Scientist: The target is a TfoX N-terminal domain-containing protein from Asticcacaulis: MAYSDVTAMKVRDALGAVDISEKQMMGGLVFLINGNMTVSIKTLKTGVEQFMFRPGKDREDEALTIPGTRPMIHGGRRMTGFLFIDADDCDDVAFTQLLTMSRGFALLLPPK

The starting binder is this nanobody, numbered sequentially along its chain: QVQLVESGGGLVQPGRSLRLSCAASGYISDFFLVAWYRQAPGKQRELVASITDVGDTNYADSVKGRFTISRDNGKNTVYLQMNSLKPEDTAVYYCNVFGSDYWGQGTQVTVSS

Predicted structure:
């Protein structure tokens, strides 16, 4: 498991007190709202810290206008609703925008 | 840790059907993306089908219209319904959650006359 405690605290503070849980998965830490994946953090073996955000299909194109974001590609196919950004490319403005979109999406989903 | 176990493979004639099962020891609903992969001898492992926790699916072009991925969170299981099987579908089939380095034993599917 590899993730930054400092970055985890930043995410916790930004998500607030709404029914949030955390799970260590995918080699990092995943944050869930009502059991729905919202954002994850991971430190790659290269030392690069990476966010995965879930703005959802409706806001994905808006989110991808933020410099440094990349669509999630799985098996050669774009998996809509998800994106990656390296922490070094994710300033406080980008972080707030991406997290707000992802939190909003997760809150629209049924609780798990 | 979630453990994933594949089952349902076998030897079948072309044109027949099989249903593969991917059973999880943890809550499969906790994973936002689960997928089936396959690997034929001497080939790279390839994505066959995937399903998100909100039910969005994707399929490889070679199986689209013939295979259907589904999930049953109550049974903690993801399925791959494989219809109209062809010899080209012969492979070991694996299920996995996105981001996991863990791979199970897989289940062998052999399509032969």
């Amino acid at each position: 498991m590899a993730y930054s405690d400092v970055t985890a605290m930043k995410v916790r503070d930004a998500l607030g007190a709404v029914d949030i849980s955390e799970k260590q998965m995918m080699g990092g830490l995943v944050f869930l709202i009502n059991g729905n994946m919202t954002v994850s953090i991971k430190t790659l073996k290269t030392g690069v810290e990476q966010f995965m955000f879930r703005p959802g299909k409706d806001r994905e194109d808006e989110a991808l206008t933020i410099p440094g974001t990349r669509p999630m590609i799985h098996g050669g196919r774009r998996m809509t609703g998800f994106l990656f950004i390296d922490a070094d490319d994710c300033d406080d403005v980008a972080f707030t925008q991406l997290l707000t979109m992802s939190r909003g999406f997760a809150l629209l989903l049924p609780p798990k | 840790q979630v453990q994933l176990v594949e089952s349902g493979g076998g030897l079948v004639q072309p044109g027949r059907s099989l249903r593969l099962s991917c059973a999880a020891s943890g809550y499969i609903s906790d994973f936002f993306l689960v997928a089936w992969y396959r690997q034929a001898p001497g080939k790279q492992r390839e994505l066959v089908a995937s399903i998100t926790d909100v039910g969005d699916t994707n399929y490889a072009d070679s199986v689209k219209g013939r295979f259907t991925i589904s999930r049953d969170n109550g049974k903690n299981t993801v399925y791959l319904q494989m219809n109209s099987l062809k010899p080209e579908d012969t492979a070991v089939y694996y299920c996995n959650v996105f981001g996991s380095d863990y791979w199970g034993q897989g289940t062998q599917v052999t399509v032969s006359s």

Every structure and binding outcome here is computed, with nothing measured.

Should the binder bind worse with L to F at position 33 and D to E at position 53?

Colleague: Yes, it is predicted to bind far worse than the start, which remains our reference. Binder L33 lies against target H74 and M79, while binder D53 forms salt bridges with target R54 and K112. The mutant has no reliable pose. Either larger side chain could spoil the fit.

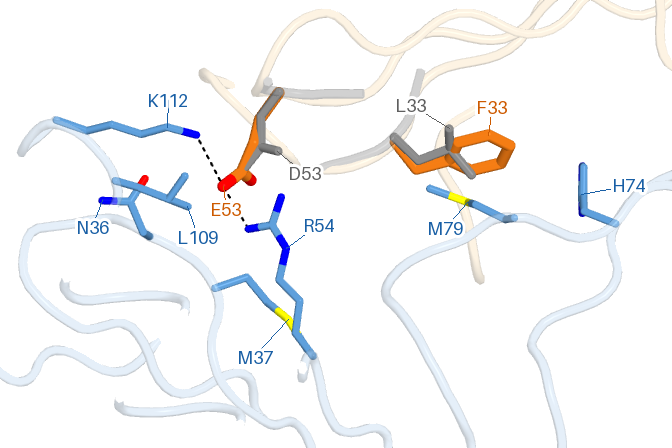
Binder L to F at position 33 and D to E at position 53, old side chains gray and new ones orange, with target residues including R54, H74, M79 and K112 in blue. Each close-up shows one of several predicted models, with close polar atoms joined by dashes; a bond that most other predictions lack is treated as absent in the text.

Scientist: Is N to E at position 58 better, worse or the same?

Colleague: About the same, by prediction. Binder N58 only grazes target R77, R78 and M79, whereas the glutamate rests against M79. Binder L47 gains target R77 while binder L33 loses target H74, perhaps an even trade. The reference stays.

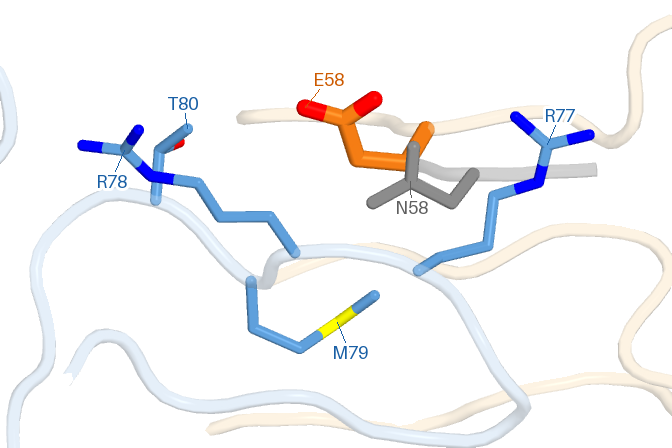
Binder N to E at position 58, near target R77, R78 and M79.

Scientist: Would F to I at position 32 bind less well?

Colleague: No, it should bind about as well, and is not adopted. The smaller side chain keeps target M26, M37 and F82 but loses M52, and binder F31 loses target M25. This greasy patch apparently does not require an aromatic ring.

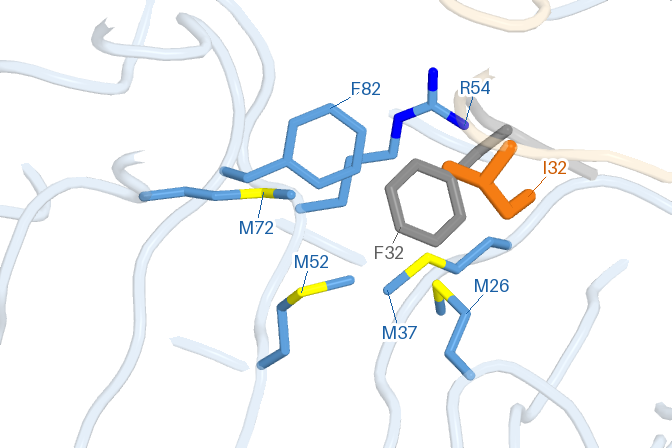
Binder F to I at position 32, near target M26, M37, M52 and F82.

Scientist: Would D to S at position 30 improve our hit?

Colleague: No, it is a predicted lateral move, so D30 stays. Its salt bridge to target K23 becomes a hydrogen bond, suggesting that a neutral polar partner suffices there.

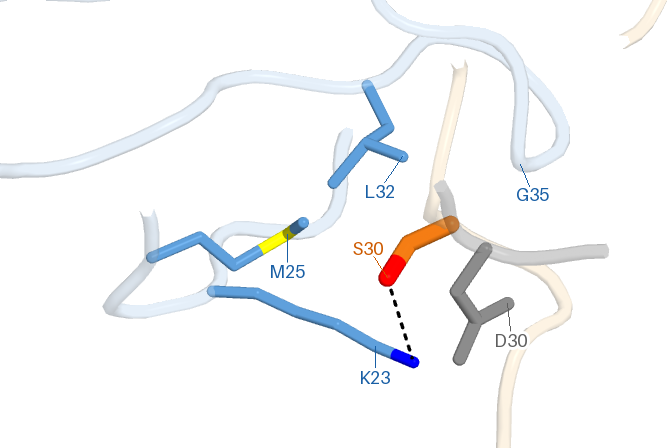
Binder D to S at position 30, near target K23 and M25.

Scientist: How would binding shift with D to N at position 53 and F to H at position 98?

Colleague: It is expected to weaken sharply, and neither is kept. Asparagine removes the charge facing target R54 and K112, and histidine puts a more polar ring where binder F98 meets target M26, M72 and H74. No dependable pose emerges, and either mutation could be responsible.

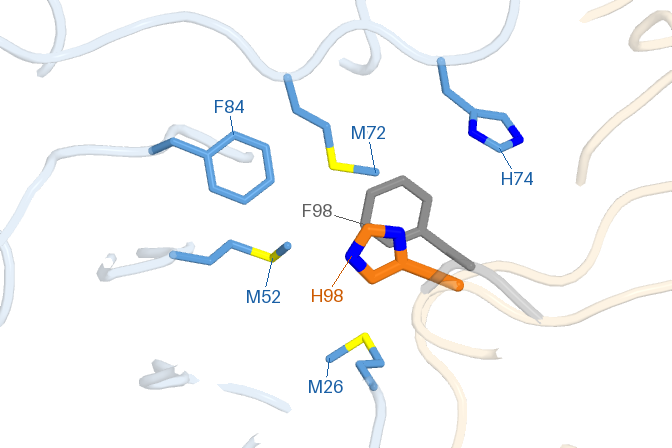
Binder F to H at position 98, overlaid on the reference pose near target M26, M72 and H74.

Scientist: Should Y to L at position 59 bind worse than the reference?

Colleague: No, the prediction is about the same, and Y59 stays. Both residues hydrogen-bond to target R77 through the backbone, which may explain why the swap matters little.

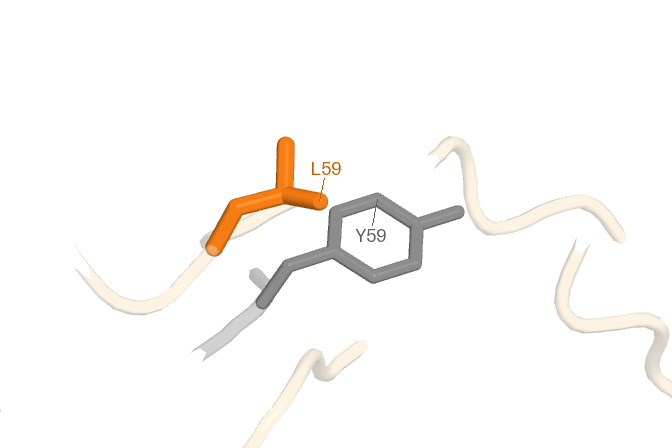
Binder Y to L at position 59, with no target residue near enough to draw.

Scientist: How does F to Y at position 98 compare?

Colleague: It is predicted to bind better and becomes the reference. This CDR3 residue touches target M26, M72 and H74 both before and after. Tyrosine preserves the ring and adds a hydroxyl, but no new contact explains the gain.

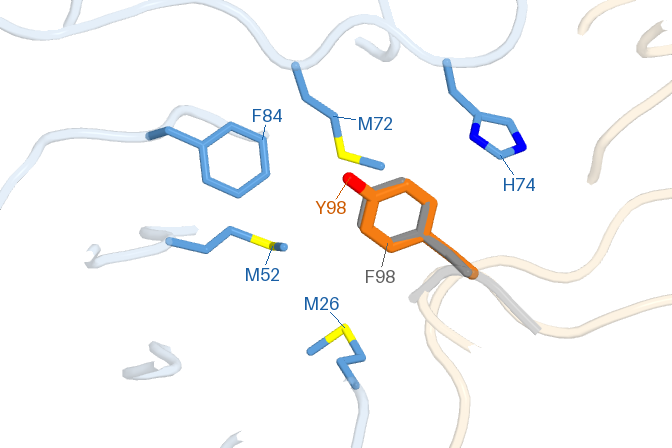
Binder F to Y at position 98, near target M26, M72 and H74.

Scientist: Would D to L at position 53 bind less well?

Colleague: Yes, far less well in the prediction, so D53 stays. Leucine is similar in size but cannot form the salt bridges to target R54 and K112, and the binder can no longer be placed with confidence. This single mutation suggests that the CDR2 carboxylate is an anchor.

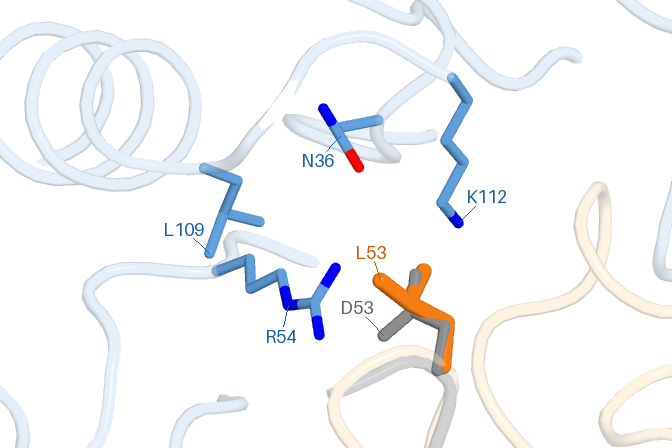
Binder D to L at position 53, overlaid on the reference pose near target R54, L109 and K112.

Scientist: Would S to N at position 50 with D to Y at position 53 be an improvement?

Colleague: No, a large predicted setback, with no credible pose, and both are dropped. Binder S50 only brushes target M79, while tyrosine removes the charge paired with target R54 and K112. That loss is the likelier cause, though the asparagine may contribute.

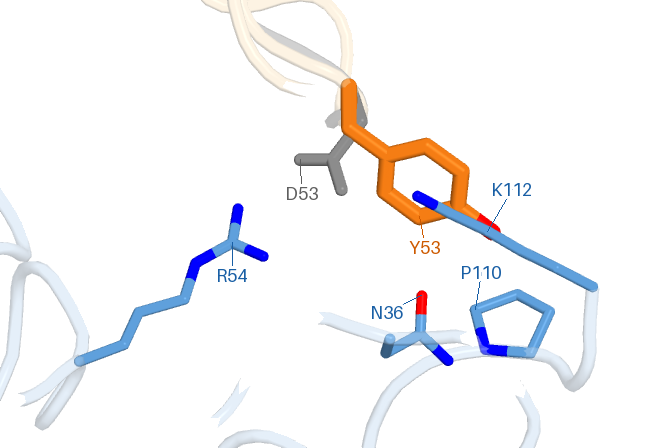
Binder D to Y at position 53, overlaid on the reference pose near target R54 and K112.

Scientist: How would binding shift with N to E at position 58, now that the binder carries Y98?

Colleague: It is predicted to strengthen, making this the reference. The glutamate keeps the contact with target M79 and adds a salt bridge to target R77. Again binder L47 gains target R77 and binder L33 loses target H74. The bridge, absent when this mutation was neutral, may make the difference.

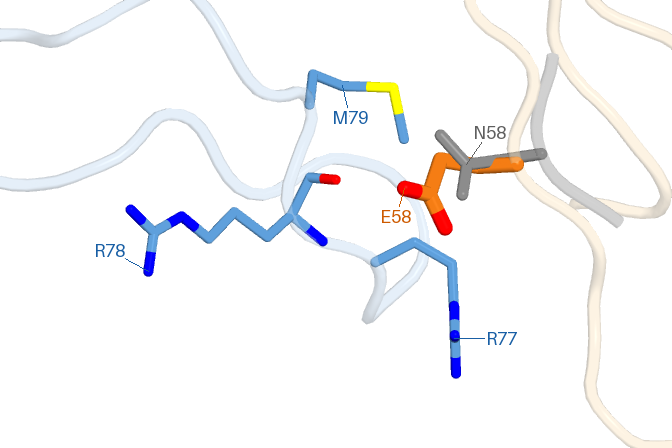
Binder N to E at position 58, beside target R77, R78 and M79.

Scientist: Should F to I at position 32 bind worse than this reference?

Colleague: No, modelled binding is about the same, and the reference holds. Isoleucine trades target M52 for M25 while keeping M26, M37 and F82. Binder F31 loses target M25 and binder D56 gains target K57, so the contacts seem mostly redistributed.

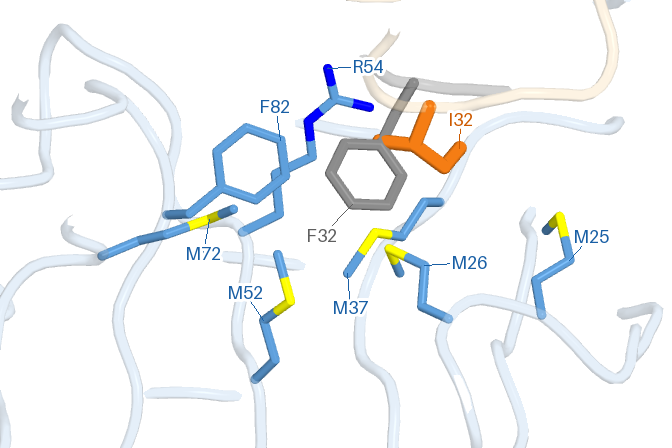
Binder F to I at position 32, near target M25, M26, M37, M52 and F82.

Scientist: Is F to Y at position 31 together with F to I at position 32 better, worse or the same?

Colleague: Better, by prediction, and both enter the reference. Binder Y31 lies on target M25 and binder I32 on target M26, M37, M52 and F82, just as the phenylalanines do. Isoleucine alone is neutral, which points to the tyrosine or the pairing, though the contacts do not show why.

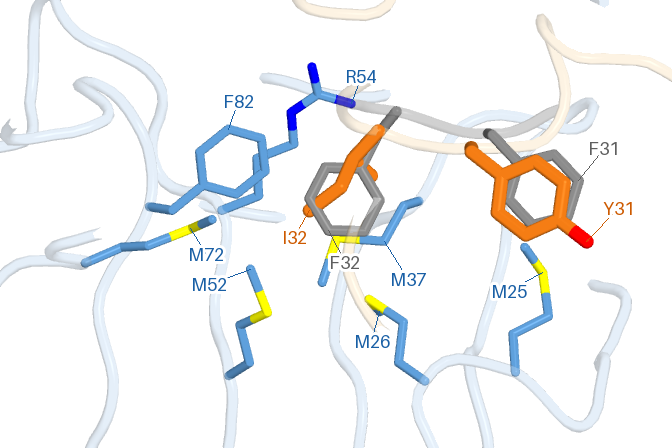
Binder F to Y at position 31 and F to I at position 32, near target M25, M26, M37, M52 and F82.

Scientist: Would Y to E at position 59 with Y to H at position 98 bind less well?

Colleague: Yes, predicted binding is far poorer, with no trustworthy pose, and neither is kept. Binder Y59 by now hardly reaches target R77, whereas binder Y98 sits against target M26, M72 and H74. I suspect the smaller, more polar histidine, but it never appears alone.

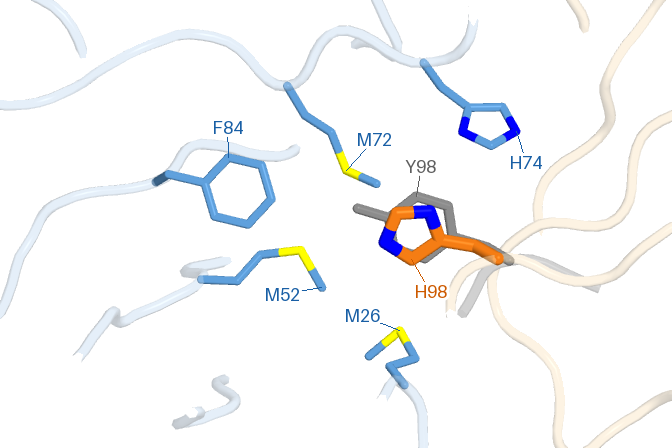
Binder Y to H at position 98, near target M26, M72 and H74.

Scientist: Would Y to G at position 31 with G to F at position 99 improve our hit?

Colleague: No, it is a large computed setback, and the reference stands. Glycine at 31 gives up target M25. Binder G99 only skims target M26, while phenylalanine there reaches target M26, M52 and F84. The pose shifts: binder Y98 gains target M79, but binder I32 loses target M26 and M52, and binder L47 loses target G75. The new ring may displace I32, although losing Y31 could matter too.

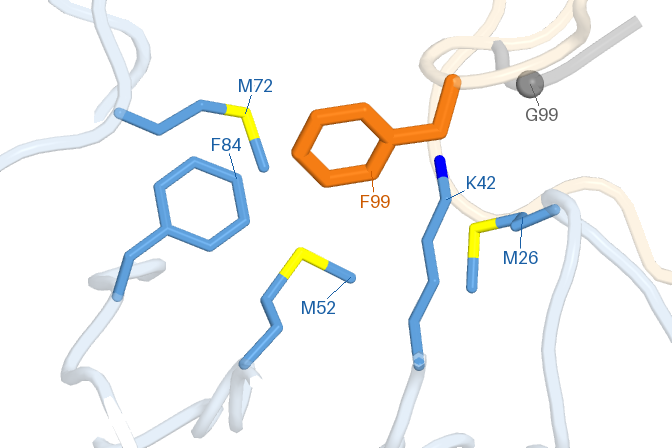
Binder G to F at position 99, near target M26, M52 and F84.

Scientist: How would binding shift with I to L at position 28 and S to Q at position 29?

Colleague: It is not expected to shift much, and neither is carried forward. Position 28 makes no lasting contact either way, and position 29 keeps its backbone hydrogen bond to target K112. Binder L33 regains target H74 without evident benefit.

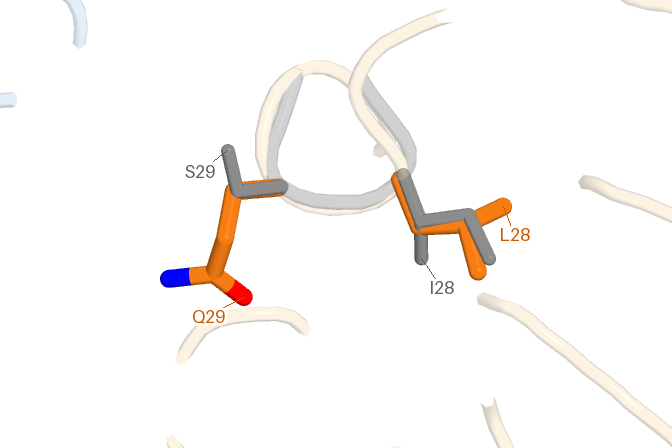
Binder I to L at position 28 and S to Q at position 29, with no target residue near enough to draw.

Scientist: Should Y to Q at position 98 bind worse?

Colleague: Yes, far worse by prediction, so Y98 stays. Glutamine removes the ring lying against target M26, M72 and H74, and the pose becomes uncertain. Methionine and histidine both pack well against aromatic faces, which a flexible amide probably cannot replace.

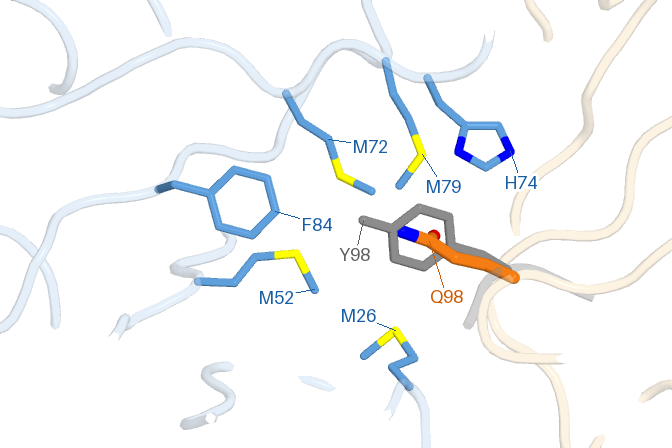
Binder Y to Q at position 98, near target M26, M72 and H74.

Scientist: Is G to A at position 99 better, worse or the same?

Colleague: Worse in the prediction, so glycine stays. Alanine makes fuller contact with target M26, but binder D53 loses its packing against target K112 while keeping the salt bridges. Even a methyl group may nudge the binder out of its preferred fit.

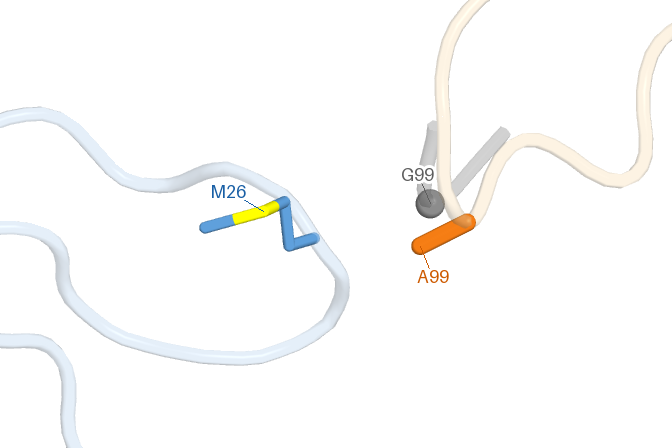
Binder G to A at position 99, near target M26.

Scientist: Which design comes out best overall?

Colleague: The one with F to Y at position 31, F to I at position 32, N to E at position 58 and F to Y at position 98: QVQLVESGGGLVQPGRSLRLSCAASGYISDYILVAWYRQAPGKQRELVASITDVGDTEYADSVKGRFTISRDNGKNTVYLQMNSLKPEDTAVYYCNVYGSDYWGQGTQVTVSS

It is predicted to bind far better than the start, with moderate confidence in the modelled interface.

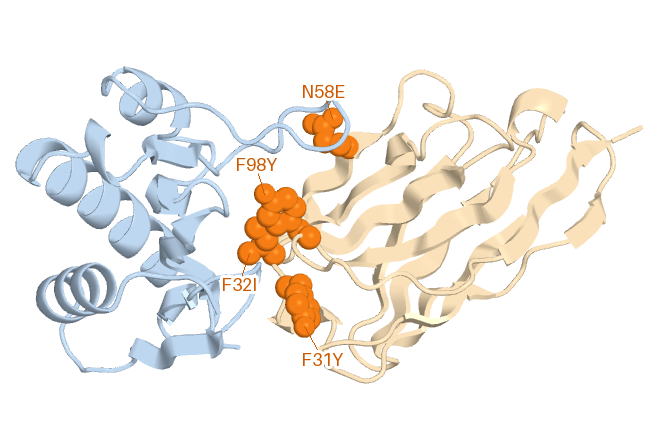
The whole final complex, target pale blue and binder pale orange, with side chains that differ from the start as orange spheres.

Scientist: What does this target want from a binder?

Colleague: The predictions favor covering its methionine-rich surface and pairing with the basic residues nearby. The clearest needs are aspartate at binder position 53, facing target R54 and K112, and a six-membered aromatic ring at binder position 98, preferably tyrosine, against target M26, M72 and H74. In CDR1, they favor Y31 on target M25 alongside a hydrophobic residue such as I32. Glutamate at 58 can help, although in the final design it touches target M79 without the bridge to R77.

The framework also takes part, though no mutant tests it: binder Y37 hydrogen-bonds to target H74, binder L47 lies along target H74, G75 and R77, and binder D61 pairs with that same arginine. Binder positions 28, 29, 30 and 59 tolerate some change. The predictions argue against replacing the aspartate at 53, putting glutamine or probably histidine at 98, and adding bulk at 99, where glycine fares best.